The target is an N-acetyltransferase from Clostridium, possibly a single domain of it. Its binding site spans a helical face, neighboring loops and a patch of strand, and the binder is a nanobody. Every structure here is predicted, and every verdict on binding is drawn from those predictions rather than measured.

Target sequence: MKIRLIEEHELNKVKSIYDNVVKEMNLRGLYNWNESYPNTEIIFKDISNKHLYGIEASGEIVAVATINDYAYDVYNDIAWQVDGPFLSFHRIAVSPSHRGKGYGRKMIDFVEEMAKEKKCNSIRISAYHKNENAVNLYKNLGYVHVGEMMSMRDIVEPFLCLEKSIM

Starting nanobody: EVQLVESGGGVVQPGGSLRLSCAASGFILGSYASYWYRQAAGIERELIASINRDGDALYVKSVKGRFTISRDNSENTMYLQMNSLRAEDTGLYYCATDRRIPPEFGDELHWGQGTLVTVSS

Structure prediction before any mutation:
Amino acid sequence: MKIRLIEEHELNKVKSIYDNVVKEMNLRGLYNWNESYPNTEIIFKDISNKHLYGIEASGEIVAVATINDYAYDVYNDIAWQVDGPFLSFHRIAVSPSHRGKGYGRKMIDFVEEMAKEKKCNSIRISAYHKNENAVNLYKNLGYVHVGEMMSMRDIVEPFLCLEKSIM
Amino acid sequence: EVQLVESGGGVVQPGGSLRLSCAASGFILGSYASYWYRQAAGIERELIASINRDGDALYVKSVKGRFTISRDNSENTMYLQMNSLRAEDTGLYYCATDRRIPPEFGDELHWGQGTLVTVSS
């Protein structure tokens, strides 16, 4: 098992993982991901920015996540409890054919170790409020609900802002 | 205030070259990834080139080998050198900088106003 940056030639493999996850989410009534998001353009940008990581197991990509340190403007409105450098992860997905093997947890552990290596004080993420499985997972891993964001666009539902101290 | 201002568009014959500029103010352009998009009439905007914080560039297949994205951090300006221009390159070219909100919220990029490139005989 190896966690590494995803390369340009792997774009279609990653798109296939997202397509399969979207299909499963939609069958469960979660529509925050769909045919328009995550799309090929977002994957291309994540690869080109060297933010897209994958877990490779037996020569196959089984999970992906986008990891960056961007200070989004909307973060200024959130009562984050931990000041200083932070890391974020986004669009974490485990291939449905490889679910139940702890790959989601392993990806989050990797982000937390990266945050320590980069001397970050915290990890800041957001999660769609109706994705109760993801929210519960993050809370069980020590992430704390510190606020909510509403989209600056057409999304009318809140995203929970979650934070974990890395100190 | 955050601004992106494109310049350098114009009319050029097929096979010609143009250099587009994107001057940024109100933020440090090199702190995030930056992009060039283009929009032909009746089509949605398409991403054509990107440059990350380290200066690494990536291109879509239709422009790879003909276009070069670059950034001058001392002038807070990004460029698109367009060579071997074709009629299908005609369109409005926008620069954009990476996300003001988390990507889950959609397309909240900062956009320039665009500069027109016309490739015709």
């Amino acid at each position: 098992m190896k966690i590494r940056l995803i390369e340009e030639h792997e774009l279609n493999k990653v798109k296939s993982i997202y397509d399969n996850v979207v299909k499963e989410m939609n069958l469960r009534g979660l529509y925050n991901w769909n045919e328009s998001y995550p799309n090929t353009e977002i994957i291309f940008k994540d690869i080109s920015n060297k933010h897209l990581y994958g877990i490779e197991a037996s020569g196959e990509i089984v999970a992906v996540a986008t990891i960056n340190d961007y200070a989004y403007d909307v973060y200024n409105d959130i009562a984050w409890q931990v000041d200083g450098p932070f890391l974020s992860f986004h669009r974490i997905a485990v291939s449905p054919s490889h679910r139940g093997k702890g790959y989601g947890r392993k990806m989050i552990d990797f982000v937390e170790e990266m945050a320590k290596e980069k001397k970050c004080n915290s990890i800041r993420i957001s999660a769609y409020h109706k994705n109760e499985n993801a929210v519960n997972l993050y809370k069980n891993l020590g992430y704390v609900h510190v606020g909510e964001m509403m989209s600056m666009r057409d999304i009318v539902e809140p995203f929970l802002c979650l934070e974990k101290s890395i100190m | 205030e955050v601004q992106l201002v494109e310049s350098g568009g114009g009319v050029v014959q097929p096979g010609g070259s143009l250099r587009l500029s994107c001057a940024a103010s109100g933020f440090i352009l090199g702190s995030y990834a930056s992009y060039w998009y283009r929009q032909a009439a009746g089509i949605e905007r398409e991403l054509i080139a990107s440059i990350n914080r380290d200066g690494d560039a990536l291109y879509v297949k239709s422009v790879k080998g003909r276009f070069t994205i670059s950034r001058d951090n001392s002038e807070n300006t990004m460029y698109l050198q367009m060579n071997s221009l074709r009629a299908e390159d005609t369109g409005l070219y926008y620069c954009a900088t990476d996300r003001r909100i988390p990507p889950e919220f959609g397309d909240e990029l900062h956009w320039g106003q665009g500069t027109l490139v016309t490739v015709s005989s």

Numbering is sequential along each chain and follows no antibody scheme. At the start, the nanobody's framework and CDR2 cover the target's helix around Phe44, CDR1 meets the loop at target Tyr70, and CDR3 reaches across to target Met149. Each mutant is made from, and compared with, the best design so far, called the template.

## Mutant 1: position 108

Glutamate 108 in CDR3, which has no steady contact with the target, is changed to asparagine. With this mutation in place, predicted binding rises sharply, and the mutant becomes the template. Asn108 only grazes target Lys45, but binder Arg99 now packs against target Asp73, and binder Arg100 gains a backbone hydrogen bond to target Val74. The benefit is probably indirect, arising from how CDR3 settles.

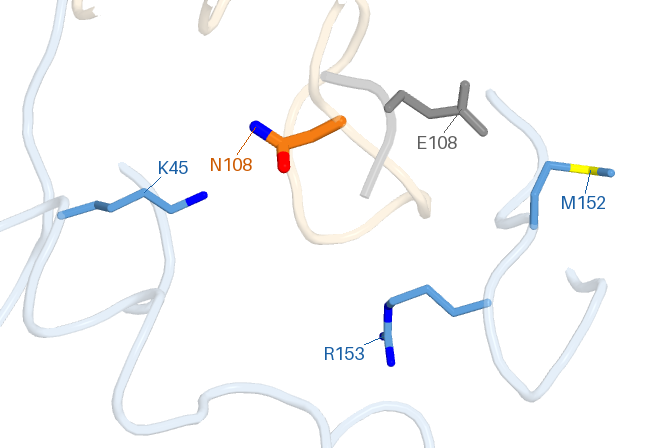
Glutamate 108 to asparagine, with the old side chain gray, the new one orange, and target Lys45, Met152 and Arg153 blue. The close-ups each come from a single predicted structure, whose polar contacts are dashed; the text follows the consensus of the predictions, so the two can differ.

## Mutant 2: position 58

Leucine 58 to lysine alters a CDR2 residue that rests on target Glu8, Phe44 and Ser48. This binder is predicted to fall far short of the template. Lys58 keeps only Phe44, the nanobody shifts, and its Tyr32 and Ala33 lose their contacts with the target's Tyr70 loop. A charged side chain seems poorly suited to this seat against an aromatic ring.

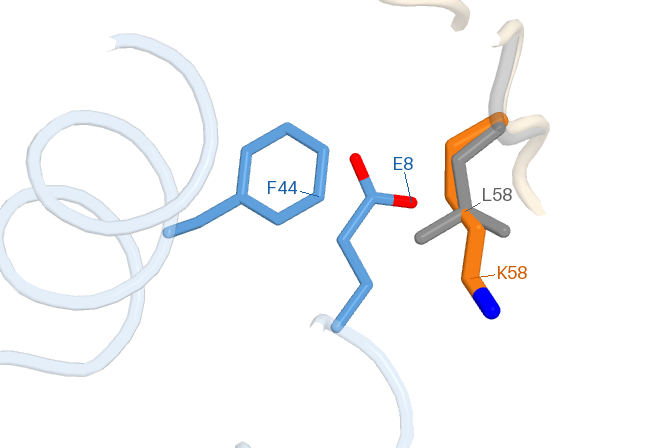
Leucine 58 to lysine near target Glu8 and Phe44, with the old binder laid onto the new pose.

## Mutant 3: positions 53, 99 and 104

This mutant combines arginine 53 to leucine, arginine 99 to serine and glutamate 104 to asparagine. The old residues form salt bridges with target Asp69, Asp73 and Arg91, respectively, and Glu104 also hydrogen-bonds to target Tyr37 and His90. In this variant, the modeled association is much weaker than in the template. The binder cannot be placed with confidence. Removing several charge pairs is a plausible cause, but no single mutation can be blamed.

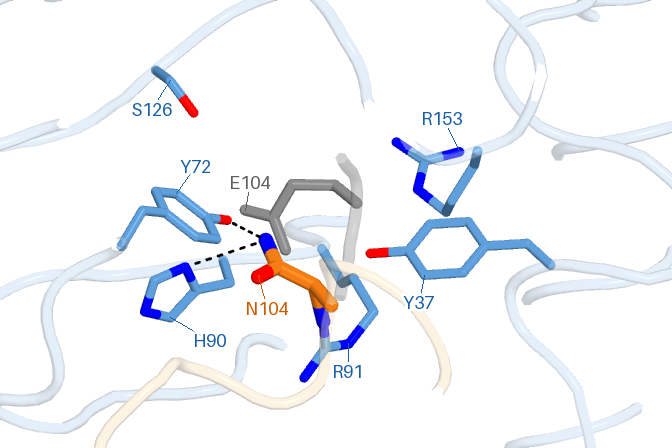
Glutamate 104 to asparagine, with target residues including Tyr37, His90 and Arg91.

## Mutant 4: position 58

Leucine 58 to isoleucine moves the branch point of the side chain lying on target Glu8, Phe44 and Ser48. According to the prediction, the binder becomes worse at holding the target. Ile58 loses Glu8, binder Ser50 loses its hydrogen bond to target Ser48, and binder Asn52 leaves target Asn49, although binder Pro103 gains contact with target Ile42. Shape appears to matter here as well as hydrophobicity.

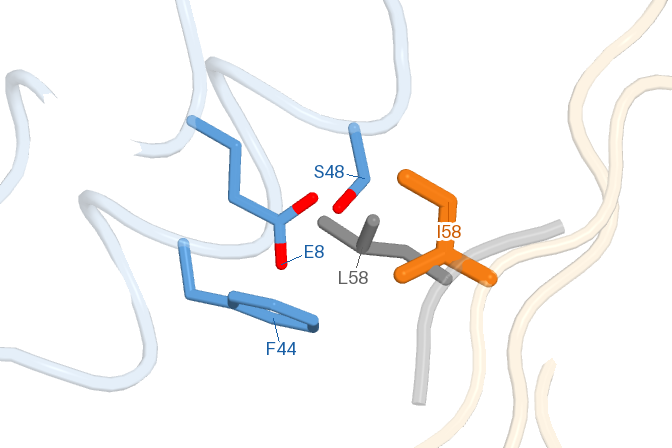
Leucine 58 to isoleucine, with target Glu8, Phe44 and Ser48.

## Mutant 5: position 56

Aspartate 56 to leucine replaces a CDR2 residue that forms a salt bridge with target Lys50. The modeled complex suggests that this loosens binding. Leu56 still lies against the lysine, but nonpolar contact apparently does not make up for the lost charge pair.

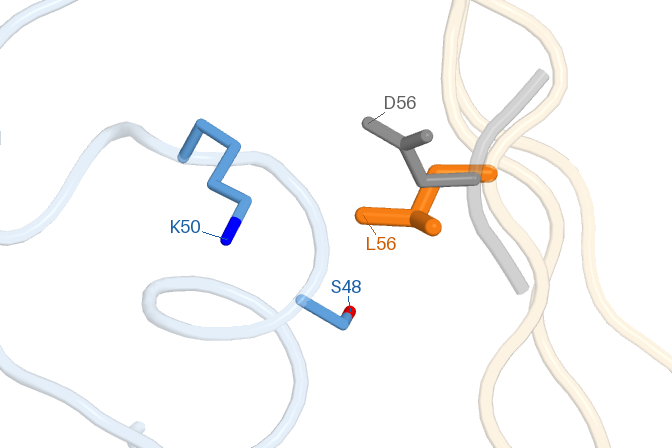
Aspartate 56 to leucine, with target Ser48 and Lys50.

## Mutant 6: position 106

Glycine 106 to glutamate adds a side chain where CDR3 brushes target Met152 and Arg153. In this binder, the mutation reduces predicted binding. Glu106 only skims Arg153, forming no salt bridge, while binder Pro102 gains contact with target His90. These contacts do not explain the decline; the loop may need glycine's backbone freedom.

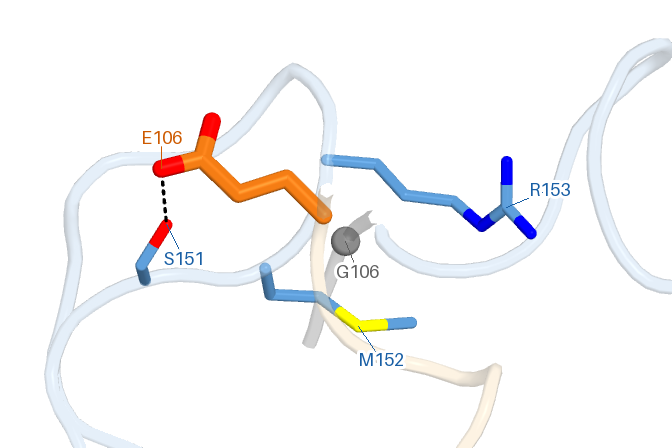
Glycine 106 to glutamate, with target Ser151, Met152 and Arg153.

## Mutant 7: position 98

Aspartate 98 to glutamate lengthens a CDR3 side chain that sits against target Tyr70. With glutamate in place, computed binding stays about level, and the template is kept. Glu98 meets the same ring, suggesting that there is room for either acid.

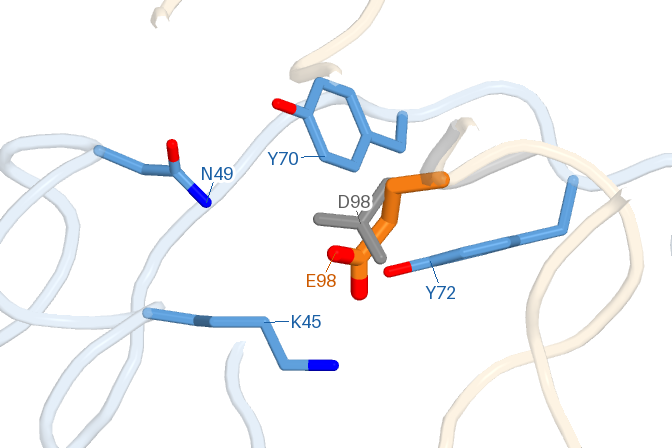
Aspartate 98 to glutamate, with target Lys45, Asn49, Tyr70 and Tyr72.

## Mutant 8: position 99

Arginine 99 to glutamate reverses the charge of a CDR3 residue that holds target Asp73 through a salt bridge, packing and a backbone hydrogen bond. The resulting binder is expected to underperform the template by a wide margin. Glu99 makes only glancing contact with target Tyr72 and Asp73. Repulsion between the carboxylates probably pushes this part of the loop away.

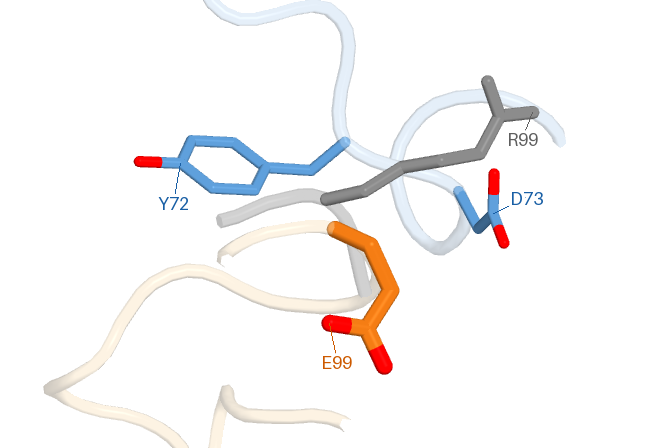
Arginine 99 to glutamate, with target Tyr72 and Asp73.

## Mutant 9: position 32

Tyrosine 32 to phenylalanine removes the hydroxyl from a CDR1 residue that leans on target Tyr70 and hydrogen-bonds to the backbone of target Ala71. In this variant, predicted binding is stronger, and it becomes the template. Phe32 packs along target Tyr70, Ala71 and Tyr72, and the broader nonpolar contact seems to outweigh the lost hydrogen bond.

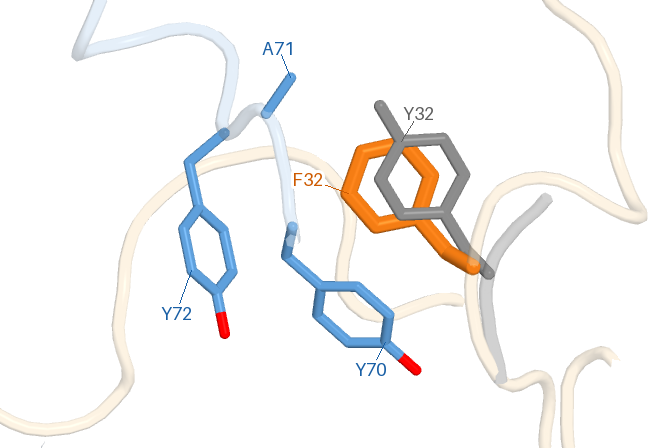
Tyrosine 32 to phenylalanine, with target Tyr70, Ala71 and Tyr72.

## Mutant 10: position 53

Arginine 53 to isoleucine replaces a CDR2 residue that pairs with target Asp69 and rests on target Tyr70. According to the prediction, the binder becomes much worse at holding the target. Ile53 finds no steady partner. The salt bridge from binder Asp56 to target Lys50 also disappears, as do CDR3 contacts with target Tyr75 and Ser126. In this template, nothing appears to compensate for the arginine's loss.

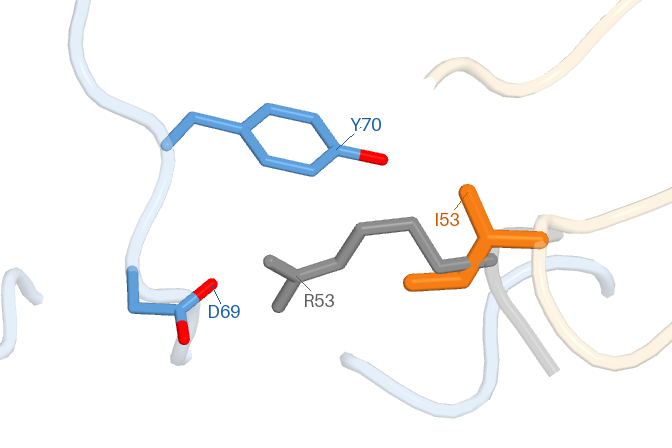
Arginine 53 to isoleucine, with target Asp69 and Tyr70.

## Mutant 11: positions 51, 53 and 109

The mutations are isoleucine 51 to valine, arginine 53 to lysine and leucine 109 to lysine. Ile51 has no steady target contact, Arg53 engages target Asp69 and Tyr70, and Leu109 grazes target Lys45. The modeled complex suggests that the combination loosens binding. Lys53 keeps both of the arginine's contacts, Val51 stays out of the interface, and Lys109 brushes target Glu41 and Lys45. The contacts offer no clear explanation.

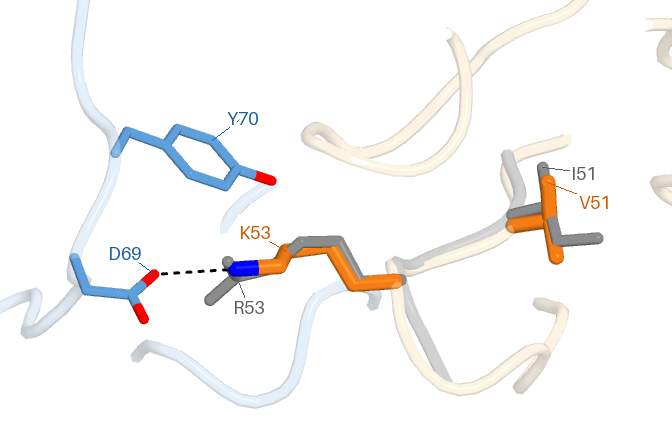
Arginine 53 to lysine and isoleucine 51 to valine, with target Asp69 and Tyr70.

## Mutant 12: positions 53, 59 and 105

Arginine 53 to lysine now accompanies tyrosine 59 to proline and phenylalanine 105 to proline. Arg53 meets target Asp69 and Tyr70, while Tyr59 skims target Glu8 and Phe44. Phe105 nestles against target Ser126, Met149 and Phe159, with a backbone hydrogen bond to target Met152. Together, the mutations greatly reduce predicted binding.

Lys53 retains the salt bridge and Pro59 the faint contacts, but Pro105 has no steady partner. The nanobody shifts, and CDR1 loses contacts with target Tyr70 and Ala71. Loss of the aromatic anchor may contribute, though either proline could also distort the backbone.

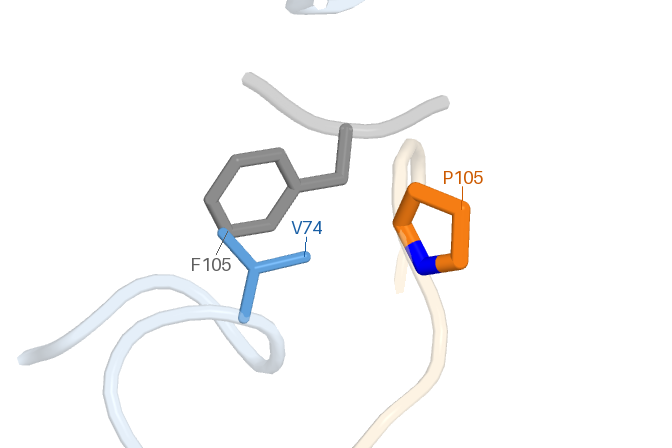
Phenylalanine 105 to proline near target Val74, with the old binder laid onto the new pose.

## Mutant 13: positions 28, 32 and 101

This mutant carries isoleucine 28 to threonine, phenylalanine 32 to arginine and isoleucine 101 to tyrosine. Ile28 has no steady target contact, Phe32 covers target Tyr70 through Tyr72, and Ile101 touches target Val74. With these mutations in place, predicted binding falls. Thr28 remains uninvolved, Tyr101 keeps Val74, and binder Pro102 loses target Tyr75. Arg32 contacts Tyr70 and the Ala71 backbone much as the original tyrosine did. Its narrower packing may matter, but that effect is not isolated.

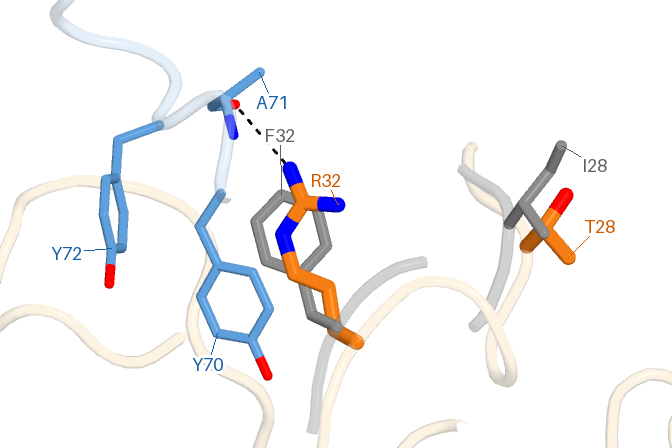
Phenylalanine 32 to arginine and isoleucine 28 to threonine, with target Tyr70, Ala71 and Tyr72.

## Mutant 14: positions 30, 53 and 57

Glycine 30 to serine and alanine 57 to glycine accompany arginine 53 to isoleucine. Of the old residues, only Arg53 steadily touches the target, at Asp69 and Tyr70. This binder is predicted to outperform the template, and replaces it.

None of the new residues makes steady contact. Binder Phe32 and Ala33 give up their hold on target Tyr70 and Ala71, and CDR3 takes over: Asp98 hydrogen-bonds to Tyr70, while Arg100 packs against that ring and forms a backbone hydrogen bond with Ala71. Since Ile53 alone is strongly disfavored, Ser30, Gly57 or both probably permit this rearrangement.

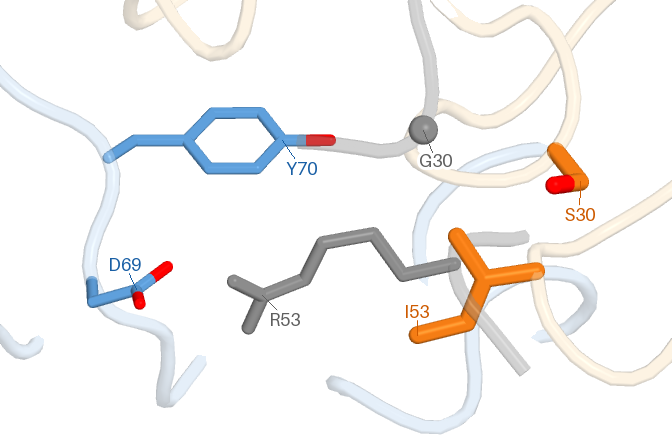
Arginine 53 to isoleucine and glycine 30 to serine, with target Asp69 and Tyr70.

## Mutant 15: positions 52, 59 and 103

The mutations are asparagine 52 to glutamate, tyrosine 59 to isoleucine and proline 103 to tyrosine. Asn52 hydrogen-bonds to the backbone of target Ser48, Tyr59 grazes target Glu8 and Phe44, and Pro103 rests on target Ile42 and Arg91. In this variant, the modeled association is far weaker than in the template.

Glu52 trades the hydrogen bond for packing and a salt bridge with target Lys50, and Ile59 remains peripheral. Tyr103 reaches target Tyr37, Ile42 and Lys45 but leaves Arg91. The new contacts may not repay the loss of the hydrogen bond or of proline's rigidity, though these effects cannot be separated.

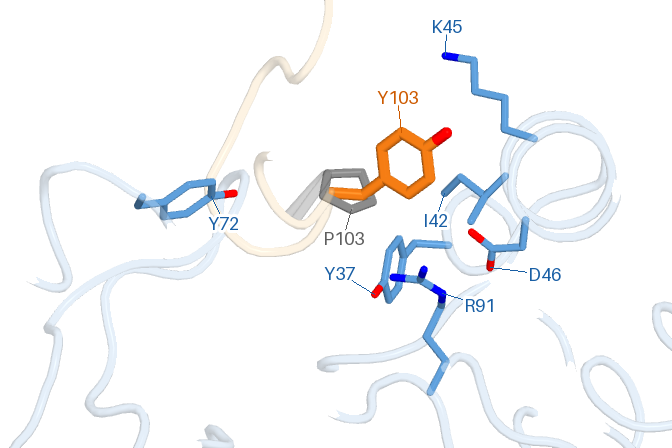
Proline 103 to tyrosine, with target residues including Tyr37, Ile42, Lys45 and Arg91.

## What the target asks of a binder

The best design is mutant 14, predicted to bind far better than the start, with a confidently modeled interface. It carries Ser30, Phe32, Ile53, Gly57 and Asn108.

Final nanobody: EVQLVESGGGVVQPGGSLRLSCAASGFILSSFASYWYRQAAGIERELIASINIDGDGLYVKSVKGRFTISRDNSENTMYLQMNSLRAEDTGLYYCATDRRIPPEFGDNLHWGQGTLVTVSS

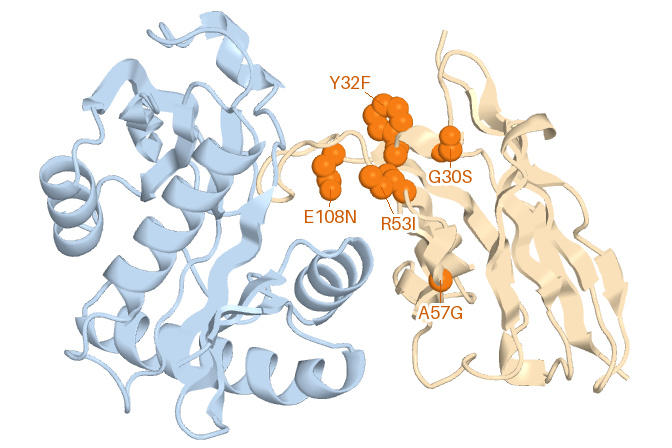
The final complex, with the target pale blue, the binder pale orange, and side chains that differ from the start as orange spheres.

Against the target's helix, the predictions favor nonpolar binder residues around target Phe44: Leu47, Val60 and Leu58, where leucine is preferred to isoleucine or lysine. Binder Tyr35, Tyr37, Ser50 and Asn52 add hydrogen bonds, while binder Asp56 and Lys64 pair with target Lys50 and Glu8.

In CDR3, the favored design holds target Tyr70 with Asp98, Arg100 and Pro102. It sets Pro103 and the acidic Glu104 against target Arg91, and the aromatic Phe105 among target Tyr72, Val74 and Met149. The predictions also prefer glycine at binder position 106 and asparagine at 108 to glutamate at either.

They disfavor an acid at binder position 99, leucine in place of the acid at 56, and isoleucine at 53 without its companion mutations. That position shows how a side chain's predicted value depends on the loops around it.